The binder covers a long, mostly helical surface of ZapA, a cell division protein from Enterobacterales. Leucine, valine, isoleucine and phenylalanine side chains run along this surface, with charged residues toward its ends. The binder is a 70-residue miniprotein that lays two helices against it.

Target sequence: MKNALKLATKYAGFASIESDVLSGLENLELARIAVISAAEHMKSRDQEVVLEALSLVKQFMHQQRDAARSEIQKIRGVLSGELESYDD

Starting binder: SDDEEKEEIIRRSERETRKAEKTIAKLEEIASRTDSPRTKRVVAFLIGLVIYSLSAYLSAMKLIIDADDD

Modelled complex:
């Protein structure tokens, strides 16, 4: 590994993305529960609009979460391989 | 190389920006299906979440690029 600082910075960047996305997903679930709880007080059209919008945002955030996790795992793999090389 | 790594980060940033733009366009179309100002405001809030998430992503990419230049 040429630059441990660069790898640590990448790890921190992707971990920050994952943390922010997880917080956003928690807020979306609370919003979804609130919409469902209020459903009998909403027109059917408006309920459909909000739930569909929540689903699209959830899908977008899931994609970001998965991409960040994938990059974190790649970095962990590099670090594991480098440690094995040096520990021999 | 540093240049190849930087180009990959730029490509990822462009890809995520395009995904966010597509999501926002879908959300705007969904919001057009209602005349309820309250419901439109809820969808506008959700658009704001997509923009915030994209901004956080781009800021992290910028941090990685800046560390590479040091």
């Amino acid at each position: 590994m040429k630059n441990a600082l660069k790898l640590a910075t990448k790890y921190a960047g992707f971990a920050s993305i994952e943390s922010d996305v997880l917080s956003g997903l928690e807020n979306l679930e609370l919003a979804r529960i609130a919409v469902i709880s209020a459903a009998e007080h909403m027109k059917s059209r408006d309920q459909e609009v909000v739930l569909e919008a929540l689903s699209l945002v959830k899908q977008f955030m899931h994609q970001q979460r998965d991409a960040a996790r994938s990059e974190i795992q790649k970095i962990r793999g590099v670090l594991s391989g480098e440690l094995e090389s040096y520990d021999d | 190389s540093d240049d190849e790594e930087k180009e990959e980060i730029i490509r990822r940033s462009e890809r995520e920006t395009r995904k966010a733009e597509k999501t926002i366009a879908k959300l705007e179309e969904i919001a057009s299906r209602t005349d309820s100002p309250r419901t439109k405001r809820v969808v506008a809030f959700l658009i704001g979440l997509v923009i915030y998430s994209l901004s956080a992503y781009l800021s992290a990419m910028k941090l990685i690029i800046d560390a590479d230049d040091d």

All structures and binding effects here are computed predictions, not laboratory measurements. Each candidate is made by editing the parent, the best binder so far.

## Candidate 1: A20L + V42W

The A20L + V42W variant is predicted to be a far weaker binder than the parent. Binder position 20 still meets target Phe60, but Trp42 trades valine's contact with target Val50 for Val35. Either larger side chain may fit poorly, and both are dropped.

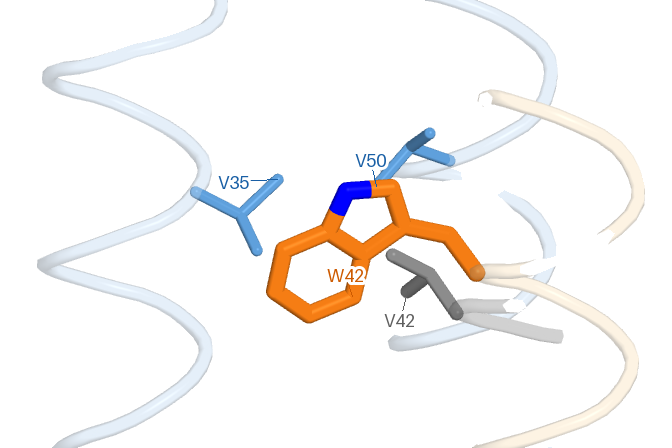
V42W, with the old side chain gray, the new one orange, and target Val35 and Val50 blue. Dashes in these pictures mark polar contacts in a single prediction; the text counts only contacts that most of the models share.

## Candidate 2: R12M + L49M + M61L

The prediction for R12M + L49M + M61L is enhanced affinity. Replacing binder Arg12 sacrifices a salt bridge to target Glu71, but removes a positive charge near Lys74 and adds packing against Phe14. Binder Met49 settles against target Leu28 and Met61, which leucine only grazed, while binder position 61 stays on Phe14. Better hydrophobic coverage is the likely reason, and all three edits carry forward.

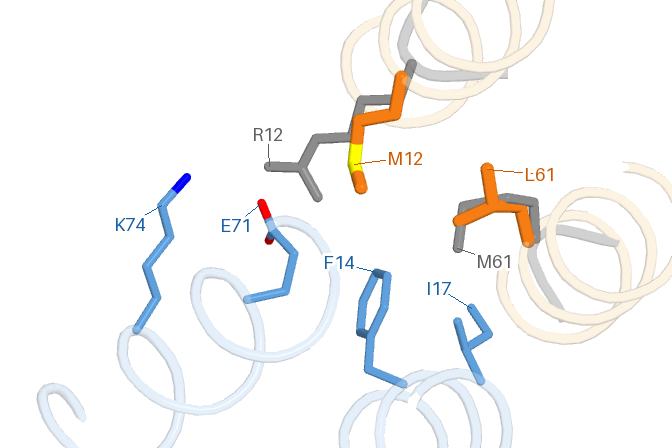
R12M and M61L beside target Phe14, Ile17, Glu71 and Lys74.

## Candidate 3: A56N + Y57F

Set against the parent, A56N + Y57F shows superior modelled binding. Binder Phe57 keeps tyrosine's contacts with target Ile17 and Gln64 and adds Ala67, so this spot may prefer a ring without a hydroxyl. Binder Asn56, like alanine, only brushes target Asp20. The pair joins the parent.

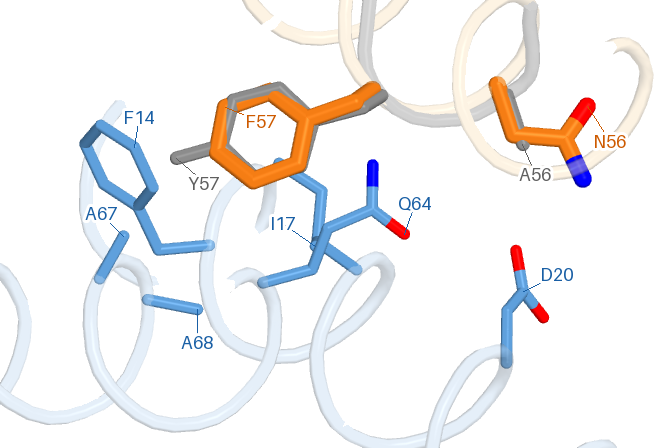
Y57F and A56N near target Ile17, Asp20, Gln64 and Ala67.

## Candidate 4: I30A + R33K

Here I30A + R33K keeps predicted binding steady. Shrinking binder Ile30 gives up target Val49, Ala53 and Leu56, while Lys33 preserves the salt bridge to target Glu52 and the backbone hydrogen bond with Arg45. A new hydrogen bond from binder Thr39 to target Asp46 may offset the lost packing. The parent stays.

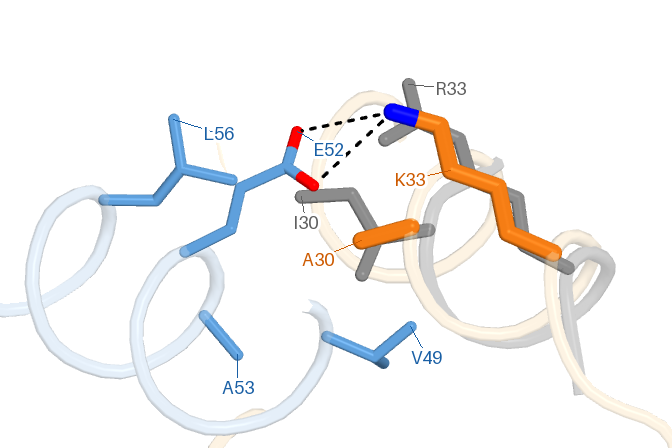
I30A and R33K with target Val49, Glu52, Ala53 and Leu56.

## Candidate 5: D2R + I30M

All told, D2R + I30M is expected to bind no differently. Reversing the charge at binder position 2 breaks its salt bridge with target Lys6, and Met30 loses target Leu56 while keeping its other neighbors. Neither contact seems essential, and neither edit is kept.

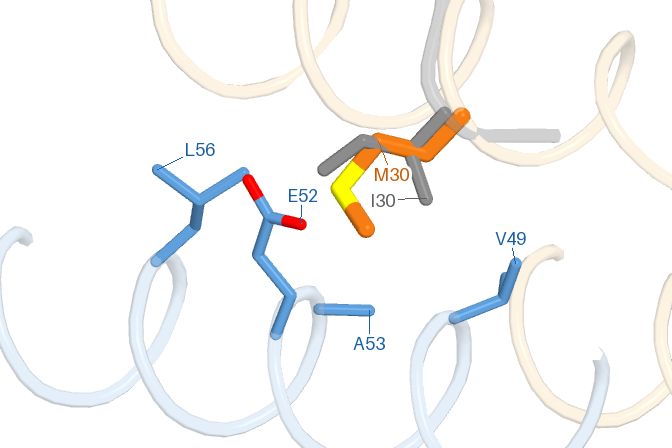
I30M facing target Val49, Glu52, Ala53 and Leu56.

## Candidate 6: A20E + L46R

The A20E + L46R variant is a far weaker binder in the prediction and is discarded. Its placement on ZapA is too uncertain to assign contacts. In the parent, Ala20 meets target Phe60 and Leu46 meets target Ala53 and Leu54, nonpolar surroundings where burying a charge is probably costly.

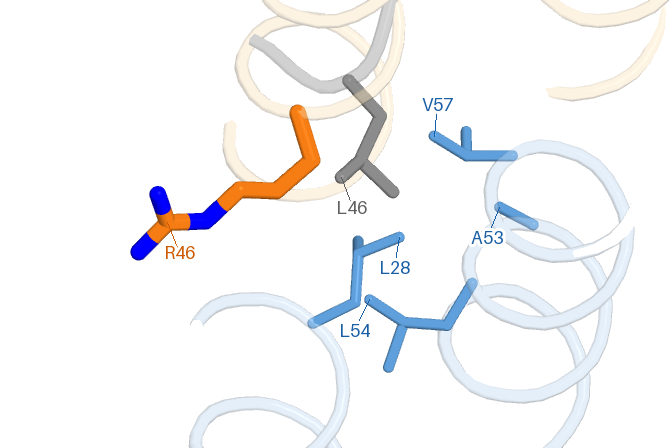
L46R laid onto the parent's pose, with target Leu28, Ala53, Leu54 and Val57.

## Candidate 7: K26M + I64V

The computed effect of K26M + I64V is reduced affinity. Binder position 26 remains against target Leu56, but Val64, a carbon smaller than isoleucine, keeps target Lys10 and loses Phe14. That loss may outweigh a new contact between binder Ala67 and target Thr9. The parent stands.

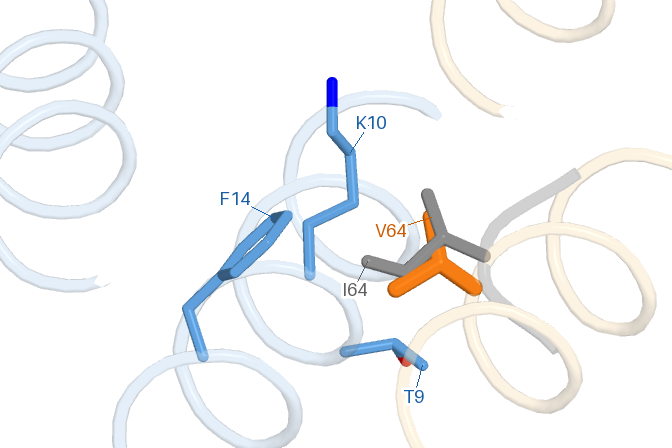
I64V beside target Thr9, Lys10 and Phe14.

## Candidate 8: L46Y + M49I

Compared with the parent, L46Y + M49I has inferior predicted binding and is set aside. Binder Tyr46 touches more of the target than leucine does, adding Val50 and Val57, but Ile49 only skims target Leu28 and Met61. The ring may crowd its site, or methionine's reach may be missed.

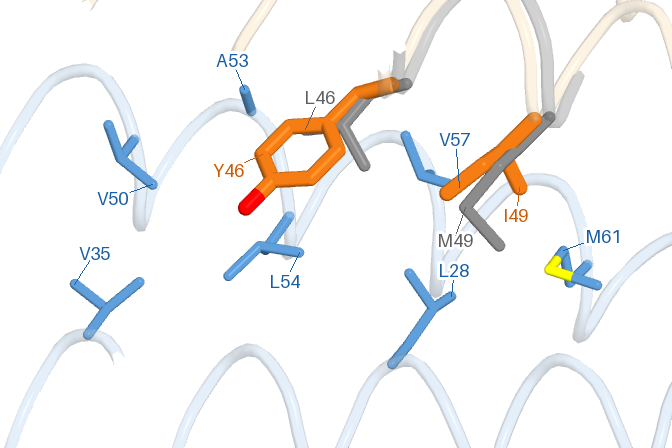
L46Y and M49I among target Leu28, Val50, Ala53, Leu54, Val57 and Met61.

## Candidate 9: L54S + I64M

L54S + I64M leaves modelled binding level. Binder Met64 holds both target Lys10 and Phe14 and adds Gly13, which fits the idea that reaching Phe14 matters here. Binder position 54 makes little contact as leucine or serine. The parent is unchanged.

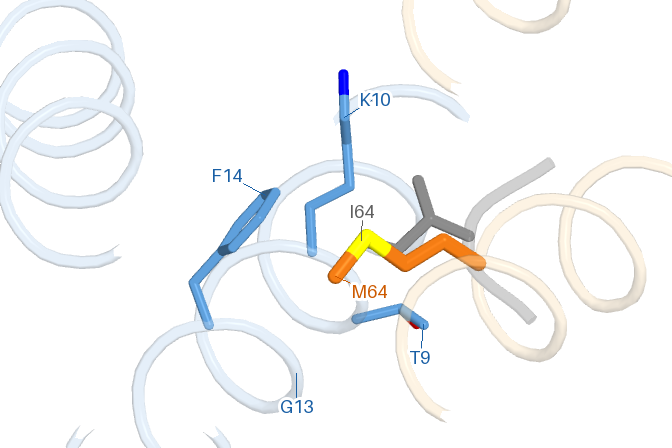
I64M with target Thr9, Lys10, Gly13 and Phe14.

## Candidate 10: M12A + L46P + F57V

Overall, M12A + L46P + F57V is predicted to bind more weakly. Binder Ala12 no longer reaches target Phe14 or Glu71, and Val57 retains only target Ile17. Binder Pro46 keeps leucine's partners but may strain its helix. Any of these could contribute, and none is kept.

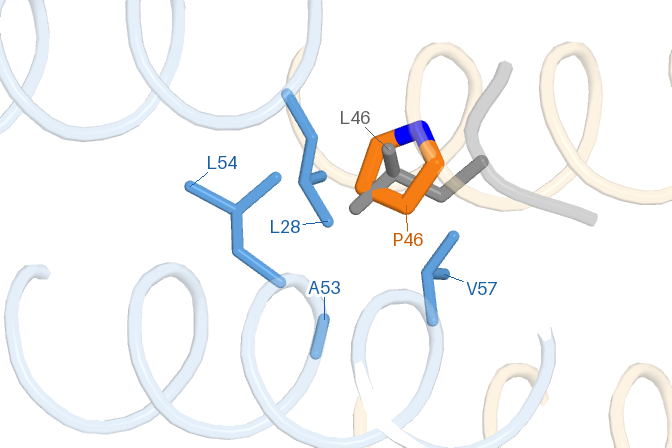
L46P near target Leu28, Ala53, Leu54 and Val57.

## Candidate 11: E5Y + L54T

The E5Y + L54T variant is no different from the parent in computed binding. Binder Tyr5 rests on target Lys10, where glutamate had no lasting contact, and Thr54 hydrogen-bonds to target Gln64. Binder Lys19 meanwhile leaves target Phe60, perhaps cancelling those gains. The parent remains.

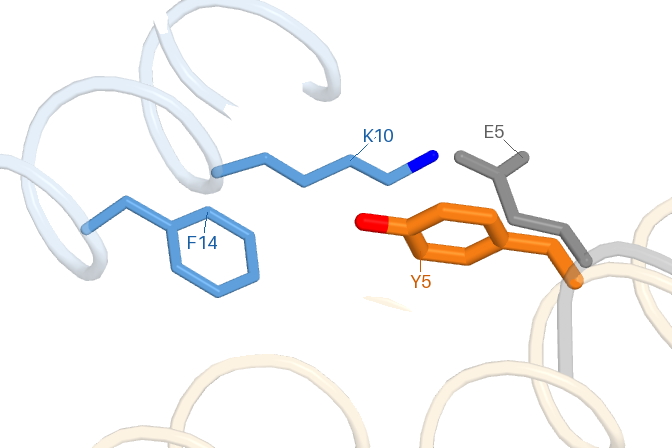
E5Y beside target Lys10 and Phe14.

## Candidate 12: I9V + A60Q

I9V + A60Q is predicted to be affinity-neutral and is not adopted. Binder Val9 loses a faint contact with target Phe14, and Gln60 sits against target Ile17 as alanine does. The longer side chain finds no additional partner.

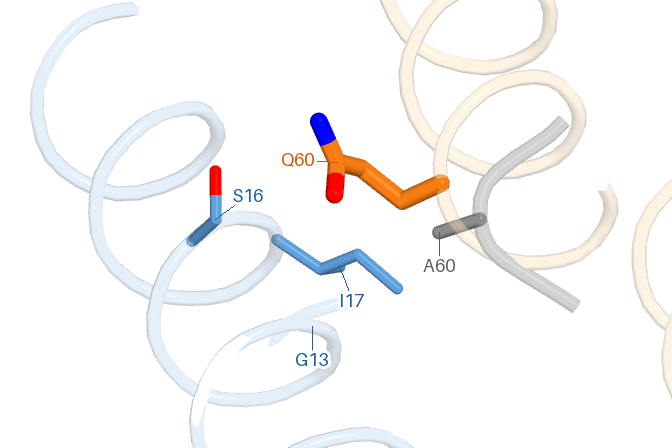
A60Q with target Gly13, Ser16 and Ile17.

## Candidate 13: V42A + L54E

Set beside the parent, V42A + L54E is indistinguishable in modelled binding. Alanine at binder position 42 loosens the contact with target Val50, apparently at little cost, and Glu54 only grazes target Phe60 and Gln64. Neither edit carries forward.

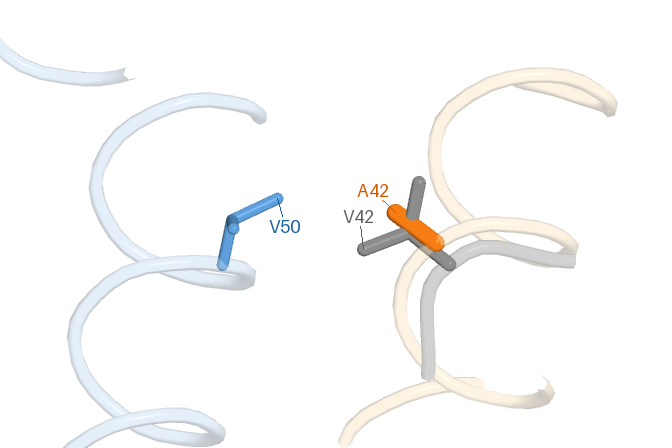
V42A opposite target Val50.

## Candidate 14: E8W + F57M

Here E8W + F57M lowers predicted binding, so the parent stays. Binder Trp8 replaces a like charge near target Glu71 with packing, which looks helpful. Suspicion therefore falls on binder Met57, which keeps target Ile17 and Gln64 but loses Ala67, although the two edits are not tested apart.

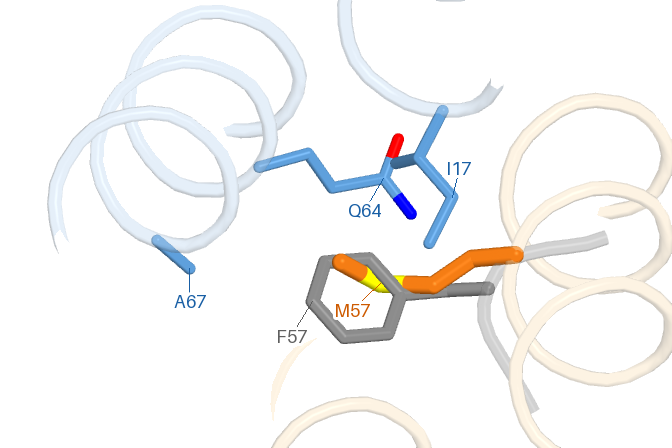
F57M with target Ile17, Gln64 and Ala67.

## Candidate 15: T23Y + K26W

On balance, T23Y + K26W is expected to bind about as well as the parent and is not kept. Binder Tyr23 extends beyond target Phe60 to Leu56 and hydrogen-bonds to Gln59 and Gln63. Binder Trp26 stays on target Leu56, while binder Lys19 loses Phe60. The contacts do not clearly explain why this richer network brings no gain.

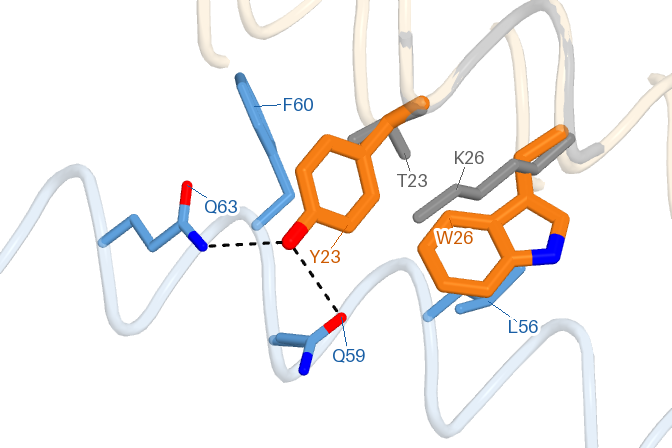
T23Y and K26W against target Leu56, Gln59, Phe60 and Gln63.

## Candidate 16: M12L + I30W

The M12L + I30W variant matches the parent in predicted binding. Binder Leu12 covers target Phe14 and Glu71 as methionine does. Binder Trp30 shifts from target Ala53 and Leu56 toward Glu48. Nearby, binder Arg33 loses its salt bridge and Thr39 gains a hydrogen bond to target Asp46, possibly an even trade. The parent is retained.

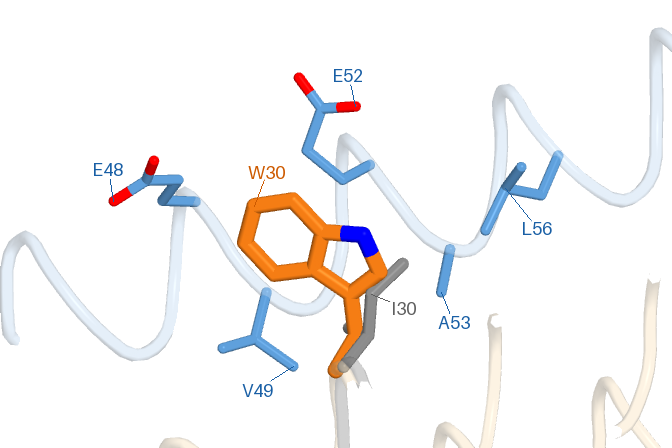
I30W near target Glu48, Val49, Glu52, Ala53 and Leu56.

## Candidate 17: A60P + D68L

The prediction for A60P + D68L is higher affinity, and both edits are kept. Binder Pro60 adds target Gly13 to alanine's contact with Ile17, and binder Asn56 now rests against target Asp20. Binder Leu68 swaps a salt bridge and backbone hydrogen bond with target Lys6 for packing on it. A closer nonpolar fit may explain the gain, though proline usually disturbs helices and neither edit is isolated.

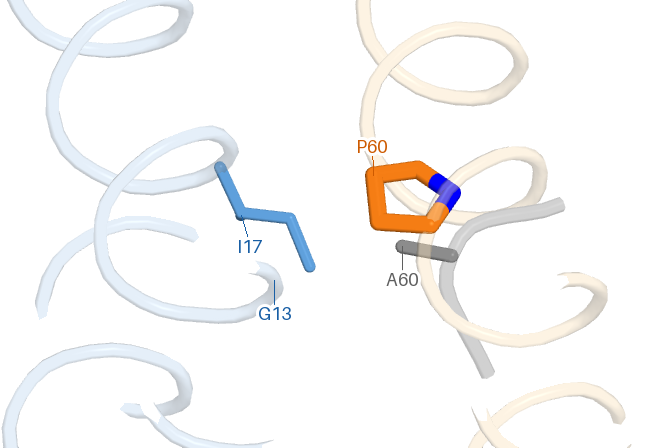
A60P beside target Gly13 and Ile17.

## What ZapA wants from a binder

Candidate 17 is the best design, with far better predicted binding than the start. It carries R12M + L49M + A56N + Y57F + A60P + M61L + D68L.

Final binder: SDDEEKEEIIRMSERETRKAEKTIAKLEEIASRTDSPRTKRVVAFLIGMVIYSLSNFLSPLKLIIDALDD

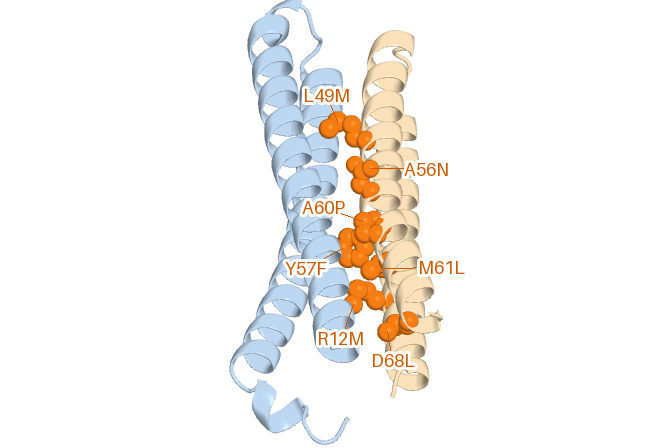
The final complex, with the target pale blue, the binder pale orange, and side chains that differ from the start as orange spheres.

The predictions favor well-fitted hydrophobic side chains, though every candidate combines edits, so preferences at single positions are inferences. Around target Phe14 and Ile17, they favor a binder with methionine or leucine at 12, phenylalanine at 57, leucine at 61, and isoleucine or methionine at 64, plus Pro60 paired with Leu68. Further along, they favor binder Leu46 against target Ala53 and Leu54, binder Met49 reaching target Leu28 and Met61, and a small alanine at binder position 20 facing target Phe60. Binder Leu27 and Val50 also line this patch but are never varied.

Binder positions 30 and 54 accept varied side chains, and extra hydrogen bonds bring no evident predicted gain. The changes to avoid are those found in candidates with weaker computed binding: bulk or charge at 20, tryptophan at 42, arginine, tyrosine or proline at 46, shorter reach at 49 or 64, and loss of the ring at 57.